# Varying a nanobody against an EthD domain-containing protein

Our target is an EthD domain-containing protein from Actinomycetes.

Target sequence: MIRVTFLYPKTAESTFDMDYYTSTHMPMLAATLGNDCHGWGADKITSGPYEAIGWTLVSNAEAWAAATATGKIRADVANYTNVFPAVAIGDVVSSTSGPAERV

Starting nanobody: QVQLVESGGGMVQPGGSLRLSCAASGFTDSGSAMSWVRRAPGKGPEWVSVIYSLNGAISYADSVEGRFTISRDNAKNTLYLQMNSLKPEDTALYYCARKVFTSSNKILTYWGQGTQVTVSS

Here is the predicted structure of the unmutated complex.
């Protein structure tokens, strides 16, 4: 399982529409991944050099490449922010369930 | 009054080149992004390319990557699309779009009237 993380830089001029991100963009990404989406989240960052961070858990790198091949996810970014995010992809080495999840 | 005016369309043979321009006026800020979108005969809108206002990041649709180059001249308030190695499937009405933030951090999209590109023998 991999985690794909989107890091949205915070500057004096950066803008981020969290309502669109959580109600439209991330649900569209999850729908495109289908059964290969194992969850997603979004954080409004209150401390540090980022305005927002989003993430999704994906079955594998092949599923991620297939979901992003058409460019439709990339095309939607300009609908909620004026800065393209940095993307970090990692293998999930360890995690614990949050209060709402079961192991 | 905000306005976007595209130009540079025309008829060209396969393998040819065209450069589209989009002159912007009346905008008070750079907004979030500027983009090119095309509509081929009998098809819906297809995103072509985008350039982000803040960090200058550029992205292309897979169908045009390596052949098209988006650029801007902020002093002239003009967006460009250099189109090389044109194919018949690139035939479309090409629109310039500009996305701006409202005071409530929502995005509005402004569109030009479009410029026709026809790639035919």
């Amino acid at each position: 399982m991999i985690r794909v993380t989107f890091l949205y830089p915070k500057t004096a001029e950066s803008t981020f529409d969290m309502d669109y991100y959580t109600s439209t963009h991330m649900p569209m990404l999850a729908a495109t991944l289908g059964n290969d989406c194992h969850g997603w989240g979004a954080d409004k960052i209150t401390s540090g050099p980022y305005e927002a961070i989003g993430w999704t858990l994906v079955s594998n790198a092949e599923a991620w490449a297939a979901a992003t091949a058409t460019g439709k996810i990339r095309a939607d970014v300009a609908n909620y922010t004026n800065v393209f995010p940095a993307v970090a992809i990692g293998d999930v080495v360890s995690s614990t369930s949050g209060p709402a999840e079961r192991v | 009054q905000v306005q976007l005016v595209e130009s540079g369309g025309g008829m060209v043979q396969p393998g040819g080149s065209l450069r589209l321009s989009c002159a912007a006026s009346g905008f008070t800020d750079s907004g979030s992004a500027m983009s090119w979108v095309r509509r081929a005969p009998g098809k819906g809108p297809e995103w072509v390319s985008v350039i982000y206002s803040l960090n200058g990041a550029i992205s292309y649709a897979d169908s045009v990557e390596g052949r098209f180059t988006i650029s801007r001249d902020n002093a002239k308030n003009t967006l460009y699309l250099q189109m090389n190695s044109l194919k018949p499937e690139d035939t479309a009405l090409y629109y310039c779009a500009r996305k701006v933030f409202t005071s409530s951090n929502k995005i509005l999209t402004y569109w030009g009237q479009g410029t026709q590109v026809t790639v035919s023998s």

All the structures and binding effects we discuss are computed predictions, not measurements.

## N55Q

We begin in the nanobody's CDR2, numbering each chain sequentially. Asn55 rests against the target's Val83 and hydrogen-bonds to the backbone of its Phe84. With glutamine here, predicted binding is about the same, so the starting design remains the parent, our best so far. Gln55 keeps those contacts and adds packing on Phe84, but the binder's Tyr52 loses its hydrogen bond to the target's Ala78. Gain and loss may cancel.

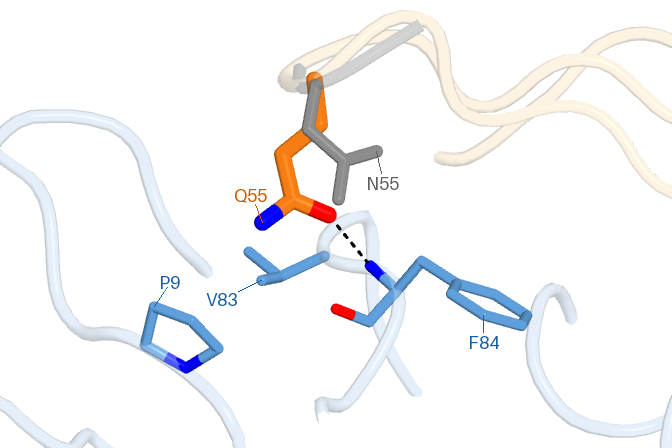
N55Q, with the old side chain gray, the new one orange, and the target's Pro9, Val83 and Phe84 blue. These views use one predicted model apiece and draw its polar contacts as dashes; some don't hold up in repeat predictions, and the text doesn't count them.

## K99R

Over in CDR3, Lys99 lies against the target's Ala78 and hydrogen-bonds to its Asn79. Arginine keeps the positive charge. This variant is a poorer predicted binder, and it cannot be placed on the target with confidence. Charge alone is apparently not enough.

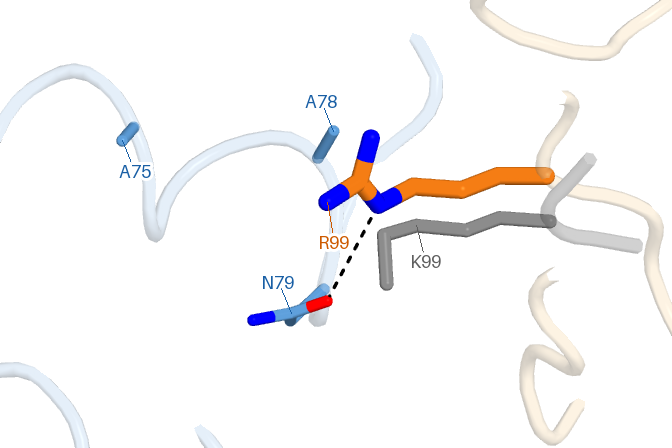
K99R beside the target's Ala75, Ala78 and Asn79.

## K99N+N105M

Now Lys99, the partner of target residues Ala78 and Asn79, becomes asparagine, while the binder's Asn105, which touches the target's Thr15, becomes methionine. We get a poorer predicted binder. There is no reliable bound structure to inspect, and we cannot divide the loss between the mutations.

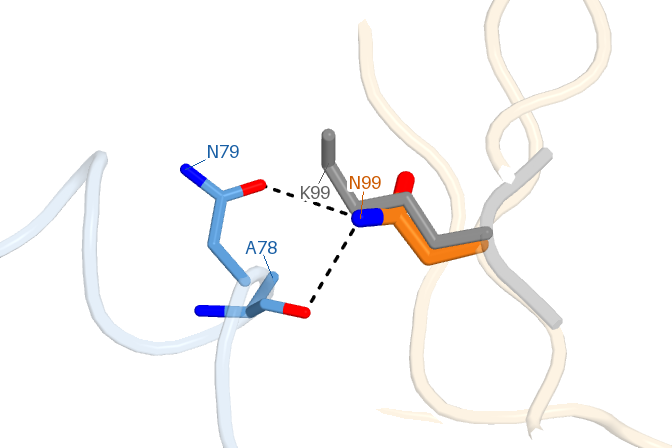
K99N near the target's Ala78 and Asn79.

## Y52I

Tyr52 in CDR2 covers the target's Val77, Ala78 and Phe84 and hydrogen-bonds to the Ala78 backbone. Putting isoleucine here makes a poorer predicted binder. Its contacts are uncertain, but isoleucine has neither the broad ring nor the hydroxyl, and either could matter.

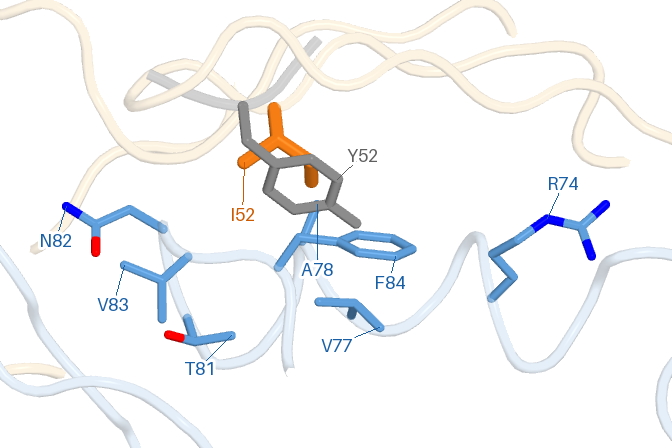
Y52I among target residues including Val77, Ala78, Asn82 and Phe84.

## K99T

What about threonine in place of Lys99, facing the target's Ala78 and Asn79? The result is a poorer predicted binder, with no dependable model of the complex. Threonine can form hydrogen bonds, but it may be too short to reach where lysine does.

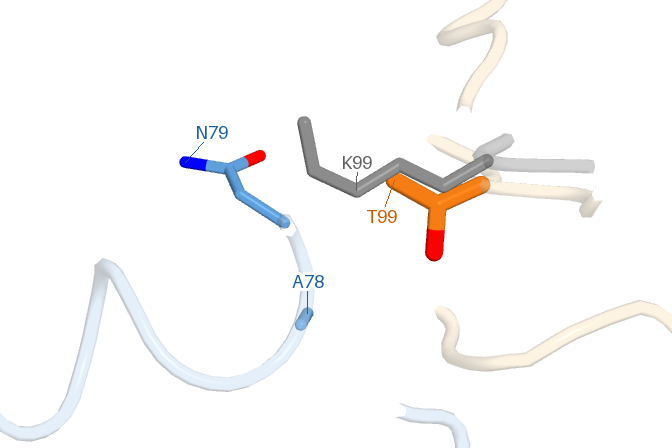
K99T with the target's Ala78 and Asn79.

## A57L

The methyl group of Ala57, in CDR2, meets the target's Phe84, and leucine offers that ring a larger hydrophobic partner. The variant comes out a poorer predicted binder. How it would sit is unclear, so crowding is only a guess.

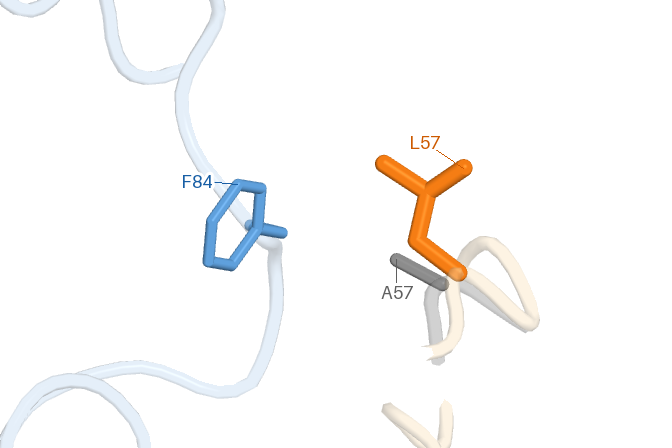
A57L next to the target's Phe84.

## A33F

In CDR1, Ala33 only grazes the target's Ala78. Changing it to phenylalanine gives a poorer predicted binder. We have no trustworthy arrangement of the chains, though there may simply be no room for a ring here.

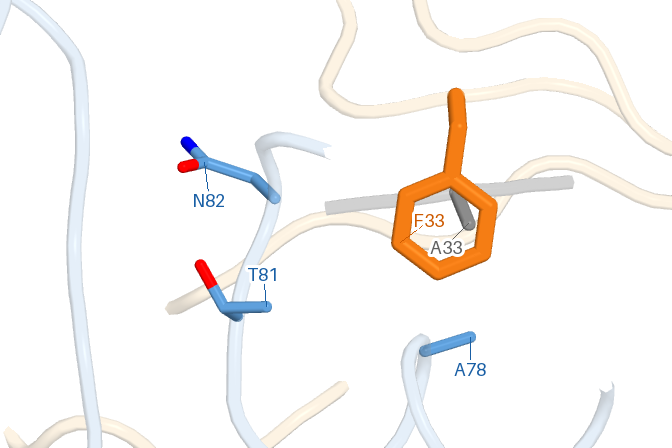
A33F with the target's Ala78, Thr81 and Asn82.

## S59Y

Ser59 in CDR2 hydrogen-bonds to the target's Arg74, and tyrosine carries that hydroxyl much farther out. This is a poorer predicted binder, and its position on the target is unresolved. Perhaps the short serine holds its hydroxyl at a more suitable distance.

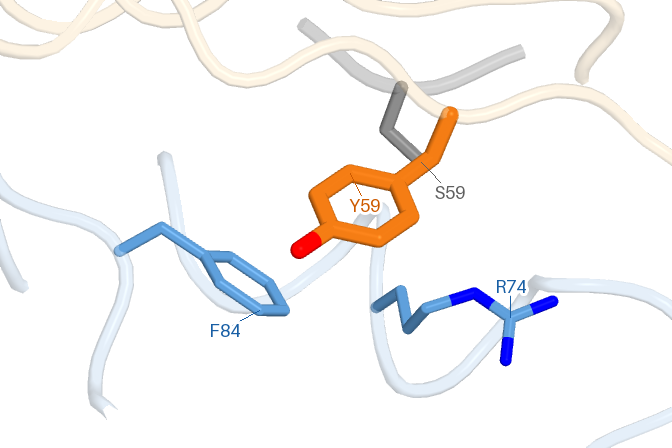
S59Y alongside the target's Arg74 and Phe84.

## F101Y

Phe101 in CDR3 lies against the target's Thr15, Thr81 and Asn82, and tyrosine adds a hydroxyl to its ring. The variant is a far better predicted binder and becomes the parent.

Tyr101 hydrogen-bonds to the backbone of the target's Ala78 and Thr81, while packing against both and against Asn82. Its neighbours adjust: for example, the binder's Ser32 gives up its bond to Ala78, and its Asn105 reaches the target's Asp17. The likely advantage is that one side chain now both fills space and satisfies polar backbone groups.

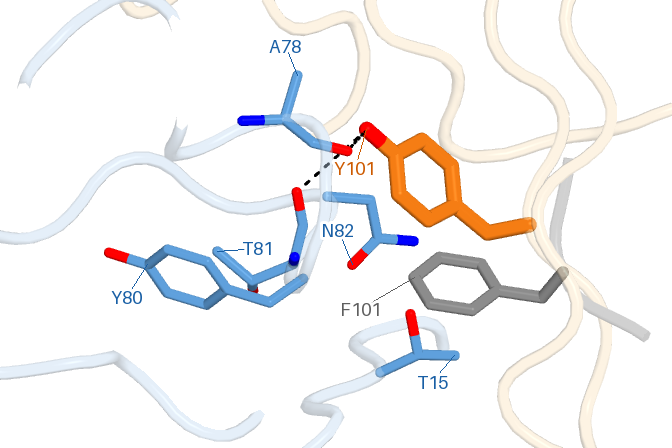
F101Y among the target's Thr15, Ala78, Tyr80, Thr81 and Asn82.

## S30F+Y52F

On this parent, phenylalanine replaces both Ser30, which just brushes the target's Glu13, and Tyr52, which bonds to the target's Ala78 backbone and packs there and along Asn82 to Phe84. Together they make a poorer predicted binder. Phe30 still hardly meets Glu13, while Phe52 keeps the packing without the hydrogen bond. That missing bond is a plausible cause, although Y52F is not tested alone.

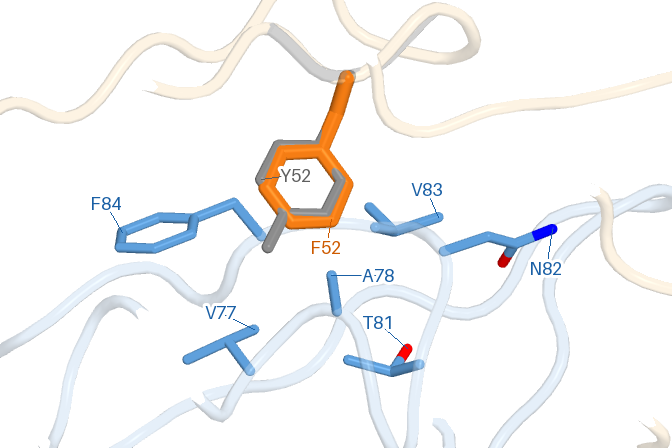
Y52F with target residues including Val77, Ala78, Asn82, Val83 and Phe84.

## L54K+N55I

In the parent's CDR2, Leu54 touches the target's Glu13 and Val83, and the binder's Asn55 also touches Val83. We change them to lysine and isoleucine. The variant is a far poorer predicted binder, with no convincing bound arrangement. Lysine might have paired with Glu13, but we have no contacts to explain what happens instead.

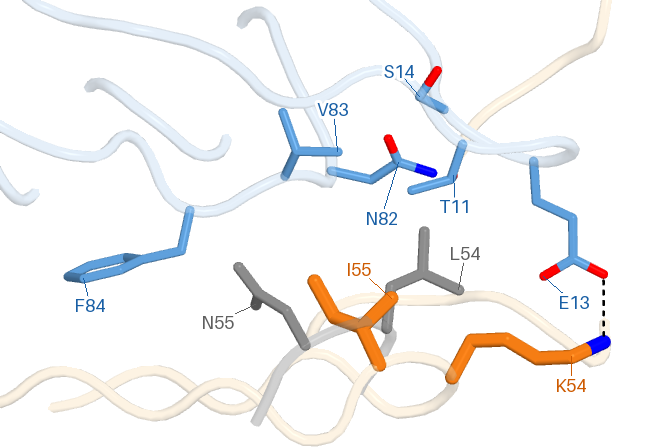
L54K+N55I near target residues including Glu13, Asn82, Val83 and Phe84.

## N55Q+I107V

Here Asn55, against the target's Val83, lengthens to glutamine, and Ile107 in CDR3, against the target's Asn79, shortens to valine. This pair yields a better predicted binder, and we carry both mutations forward with F101Y.

Gln55 packs against the target's Val83 and Phe84 and bonds to the Phe84 backbone, while Val107 touches the target's Asn79 and Tyr80. Elsewhere, the binder's Lys106 gains a salt bridge to the target's Asp17, and some CDR2 packing is lost. Glutamine may help by restoring a backbone bond that Asn55 lacks in the F101Y parent. But N55Q alone makes little difference in the starting design, so we cannot credit either mutation separately.

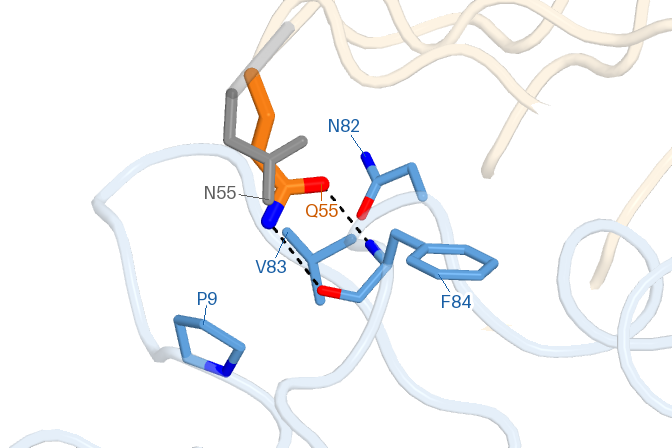
N55Q beside the target's Pro9, Asn82, Val83 and Phe84.

## S30V+L54H

The parent's Ser30 now hydrogen-bonds to the target's Glu13, and its Leu54 leans on target residues Glu13 and Asn82. With valine at 30 and histidine at 54, we have a poorer predicted binder. His54 makes its own bond to Glu13 but leaves Asn82, and Val30 scarcely reaches Glu13. The new bond apparently does not repay those losses.

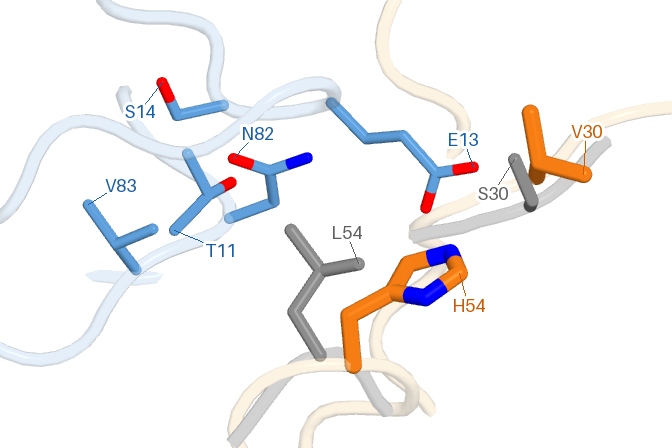
S30V+L54H with target residues including Glu13, Ser14 and Asn82.

## S30E+K99L

Next, glutamate replaces Ser30, the hydrogen-bond partner of the target's Glu13, and leucine replaces Lys99 at the target's Ala78 and Asn79. The combination is a poorer predicted binder. Glu30 brings a negative charge close to Glu13, and Leu99 keeps the Ala78 contact but cannot bond to Asn79. Repulsion, the lost bond, or both could be responsible.

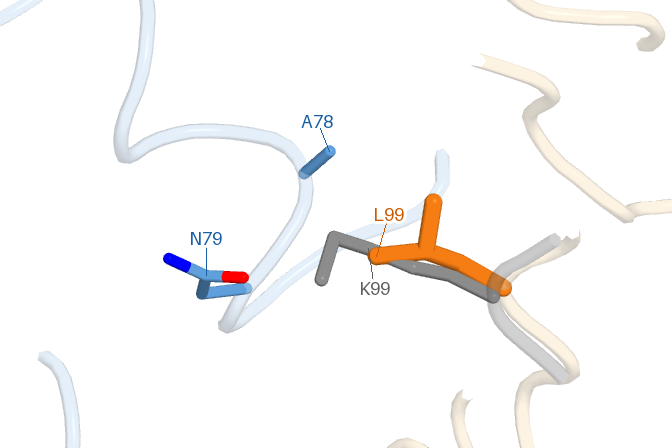
K99L facing the target's Ala78 and Asn79.

## L54I

Leu54, against the target's Glu13 and Asn82, becomes its isomer isoleucine. Predicted binding is essentially unchanged, and we keep the parent. Ile54 holds the same contacts and also touches the target's Val83, suggesting that a hydrophobic side chain of this size serves with either branching pattern.

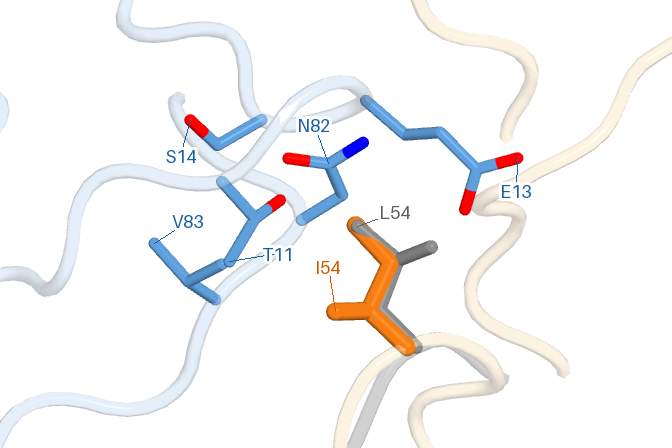
L54I among target residues including Glu13, Asn82 and Val83.

## L54F+Y101V

This variant puts phenylalanine in place of Leu54, at the target's Glu13 and Asn82. It also puts valine in place of Tyr101, which bonds to the target's Ala78 and Thr81 and touches its Thr15 and Asn82. It is a far poorer predicted binder. Phe54 preserves leucine's contacts, whereas Val101 retains only Thr15, and the binder's Gly31 loses its backbone bond to Asn82. The contacts point toward position 101, though this pair cannot establish that.

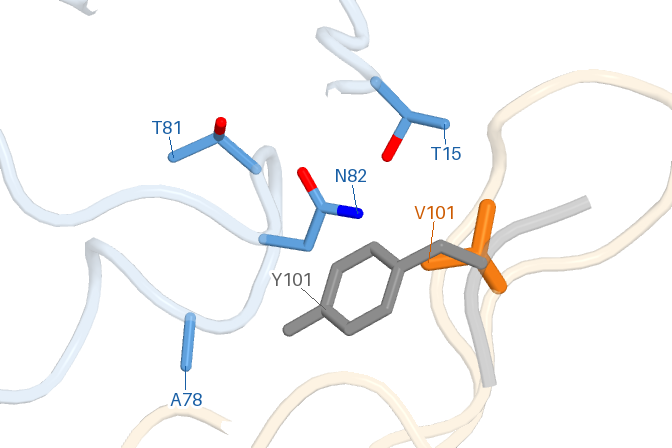
Y101V with the target's Thr15, Ala78, Thr81 and Asn82.

## L54N+Q55V

Suppose we reverse the polarity of two CDR2 neighbours. Leu54, on the target's Glu13 and Asn82, becomes asparagine, and Gln55, on the target's Val83 and Phe84, becomes valine. A far poorer predicted binder results. Asn54 bonds to the Asn82 backbone, but leucine's packing is gone, Val55 makes no lasting contact, and the binder's Gly31 lets go of Asn82. The loop probably loses more than it gains.

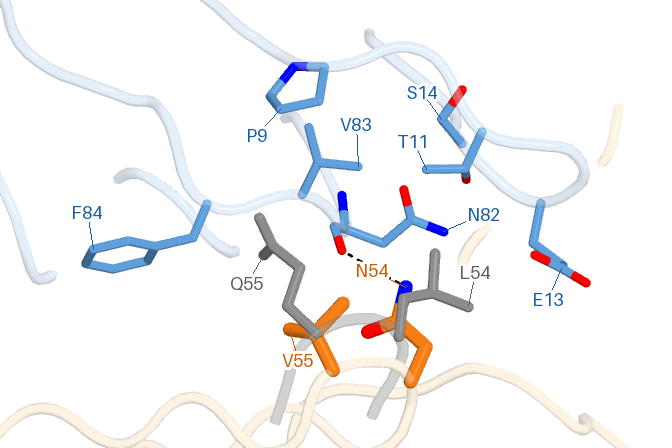
L54N+Q55V near target residues including Glu13, Asn82, Val83 and Phe84.

## Y101I

Now isoleucine alone replaces Tyr101, which spans the target's Thr15, Ala78, Thr81 and Asn82. The variant is a far poorer predicted binder. Ile101 touches Thr15 and Asn82, but the backbone bonds to Ala78 and Thr81 disappear, as does the bond from the binder's Gly31 to Asn82. Taken with phenylalanine and valine, this suggests that hydrophobic contact cannot stand in for a hydroxyl held at the end of a ring.

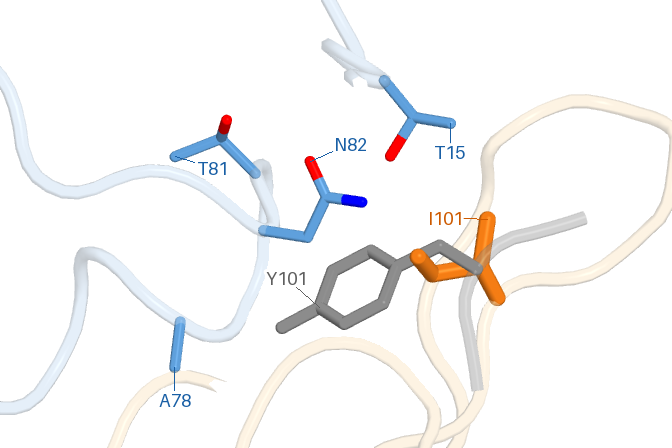
Y101I beside the target's Thr15, Ala78, Thr81 and Asn82.

## N55Q+F101Y+I107V together

Our best design carries these three mutations. It is a far better predicted binder than the start, with moderate confidence in its modelled interface.

Final sequence: QVQLVESGGGMVQPGGSLRLSCAASGFTDSGSAMSWVRRAPGKGPEWVSVIYSLQGAISYADSVEGRFTISRDNAKNTLYLQMNSLKPEDTALYYCARKVYTSSNKVLTYWGQGTQVTVSS

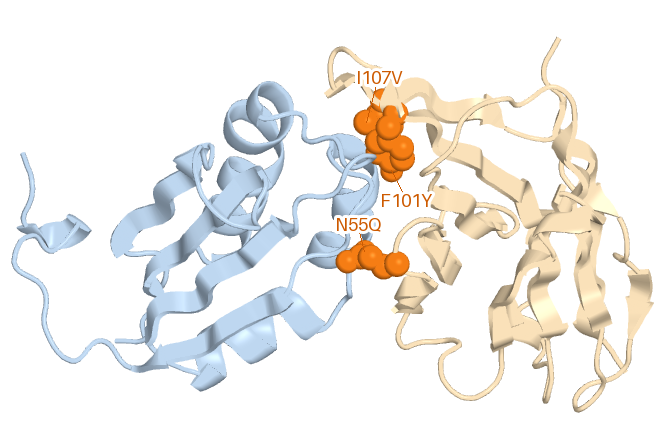
The whole final complex, with the target pale blue, the binder pale orange, and the N55Q, F101Y and I107V side chains as orange spheres.

## What this target wants from a binder

The predictions favor side chains that pack along the target's Ala78 to Phe84 stretch while hydrogen-bonding to its backbone. The clearest case is the binder's Tyr101. Tyr52 and Gln55 follow the same pattern, although glutamine's predicted benefit appears only alongside Val107 in a design that already has Tyr101.

Around that core, they favor lysine at binder position 99 to reach the target's Asn79, leucine or isoleucine at 54, and small residues at 33, 57 and 59. The target's charged groups find polar partners: its Glu13 meets the binder's Ser30, its Asp17 meets Lys106, and its Arg74 meets Ser59 and Asp62.

They argue against aliphatic replacements for either tyrosine and against added bulk at those small positions. Less certainly, since the evidence comes from paired mutations, they disfavor polar or charged residues at 54, branched hydrophobic ones at 55, and a negative charge beside the target's Glu13.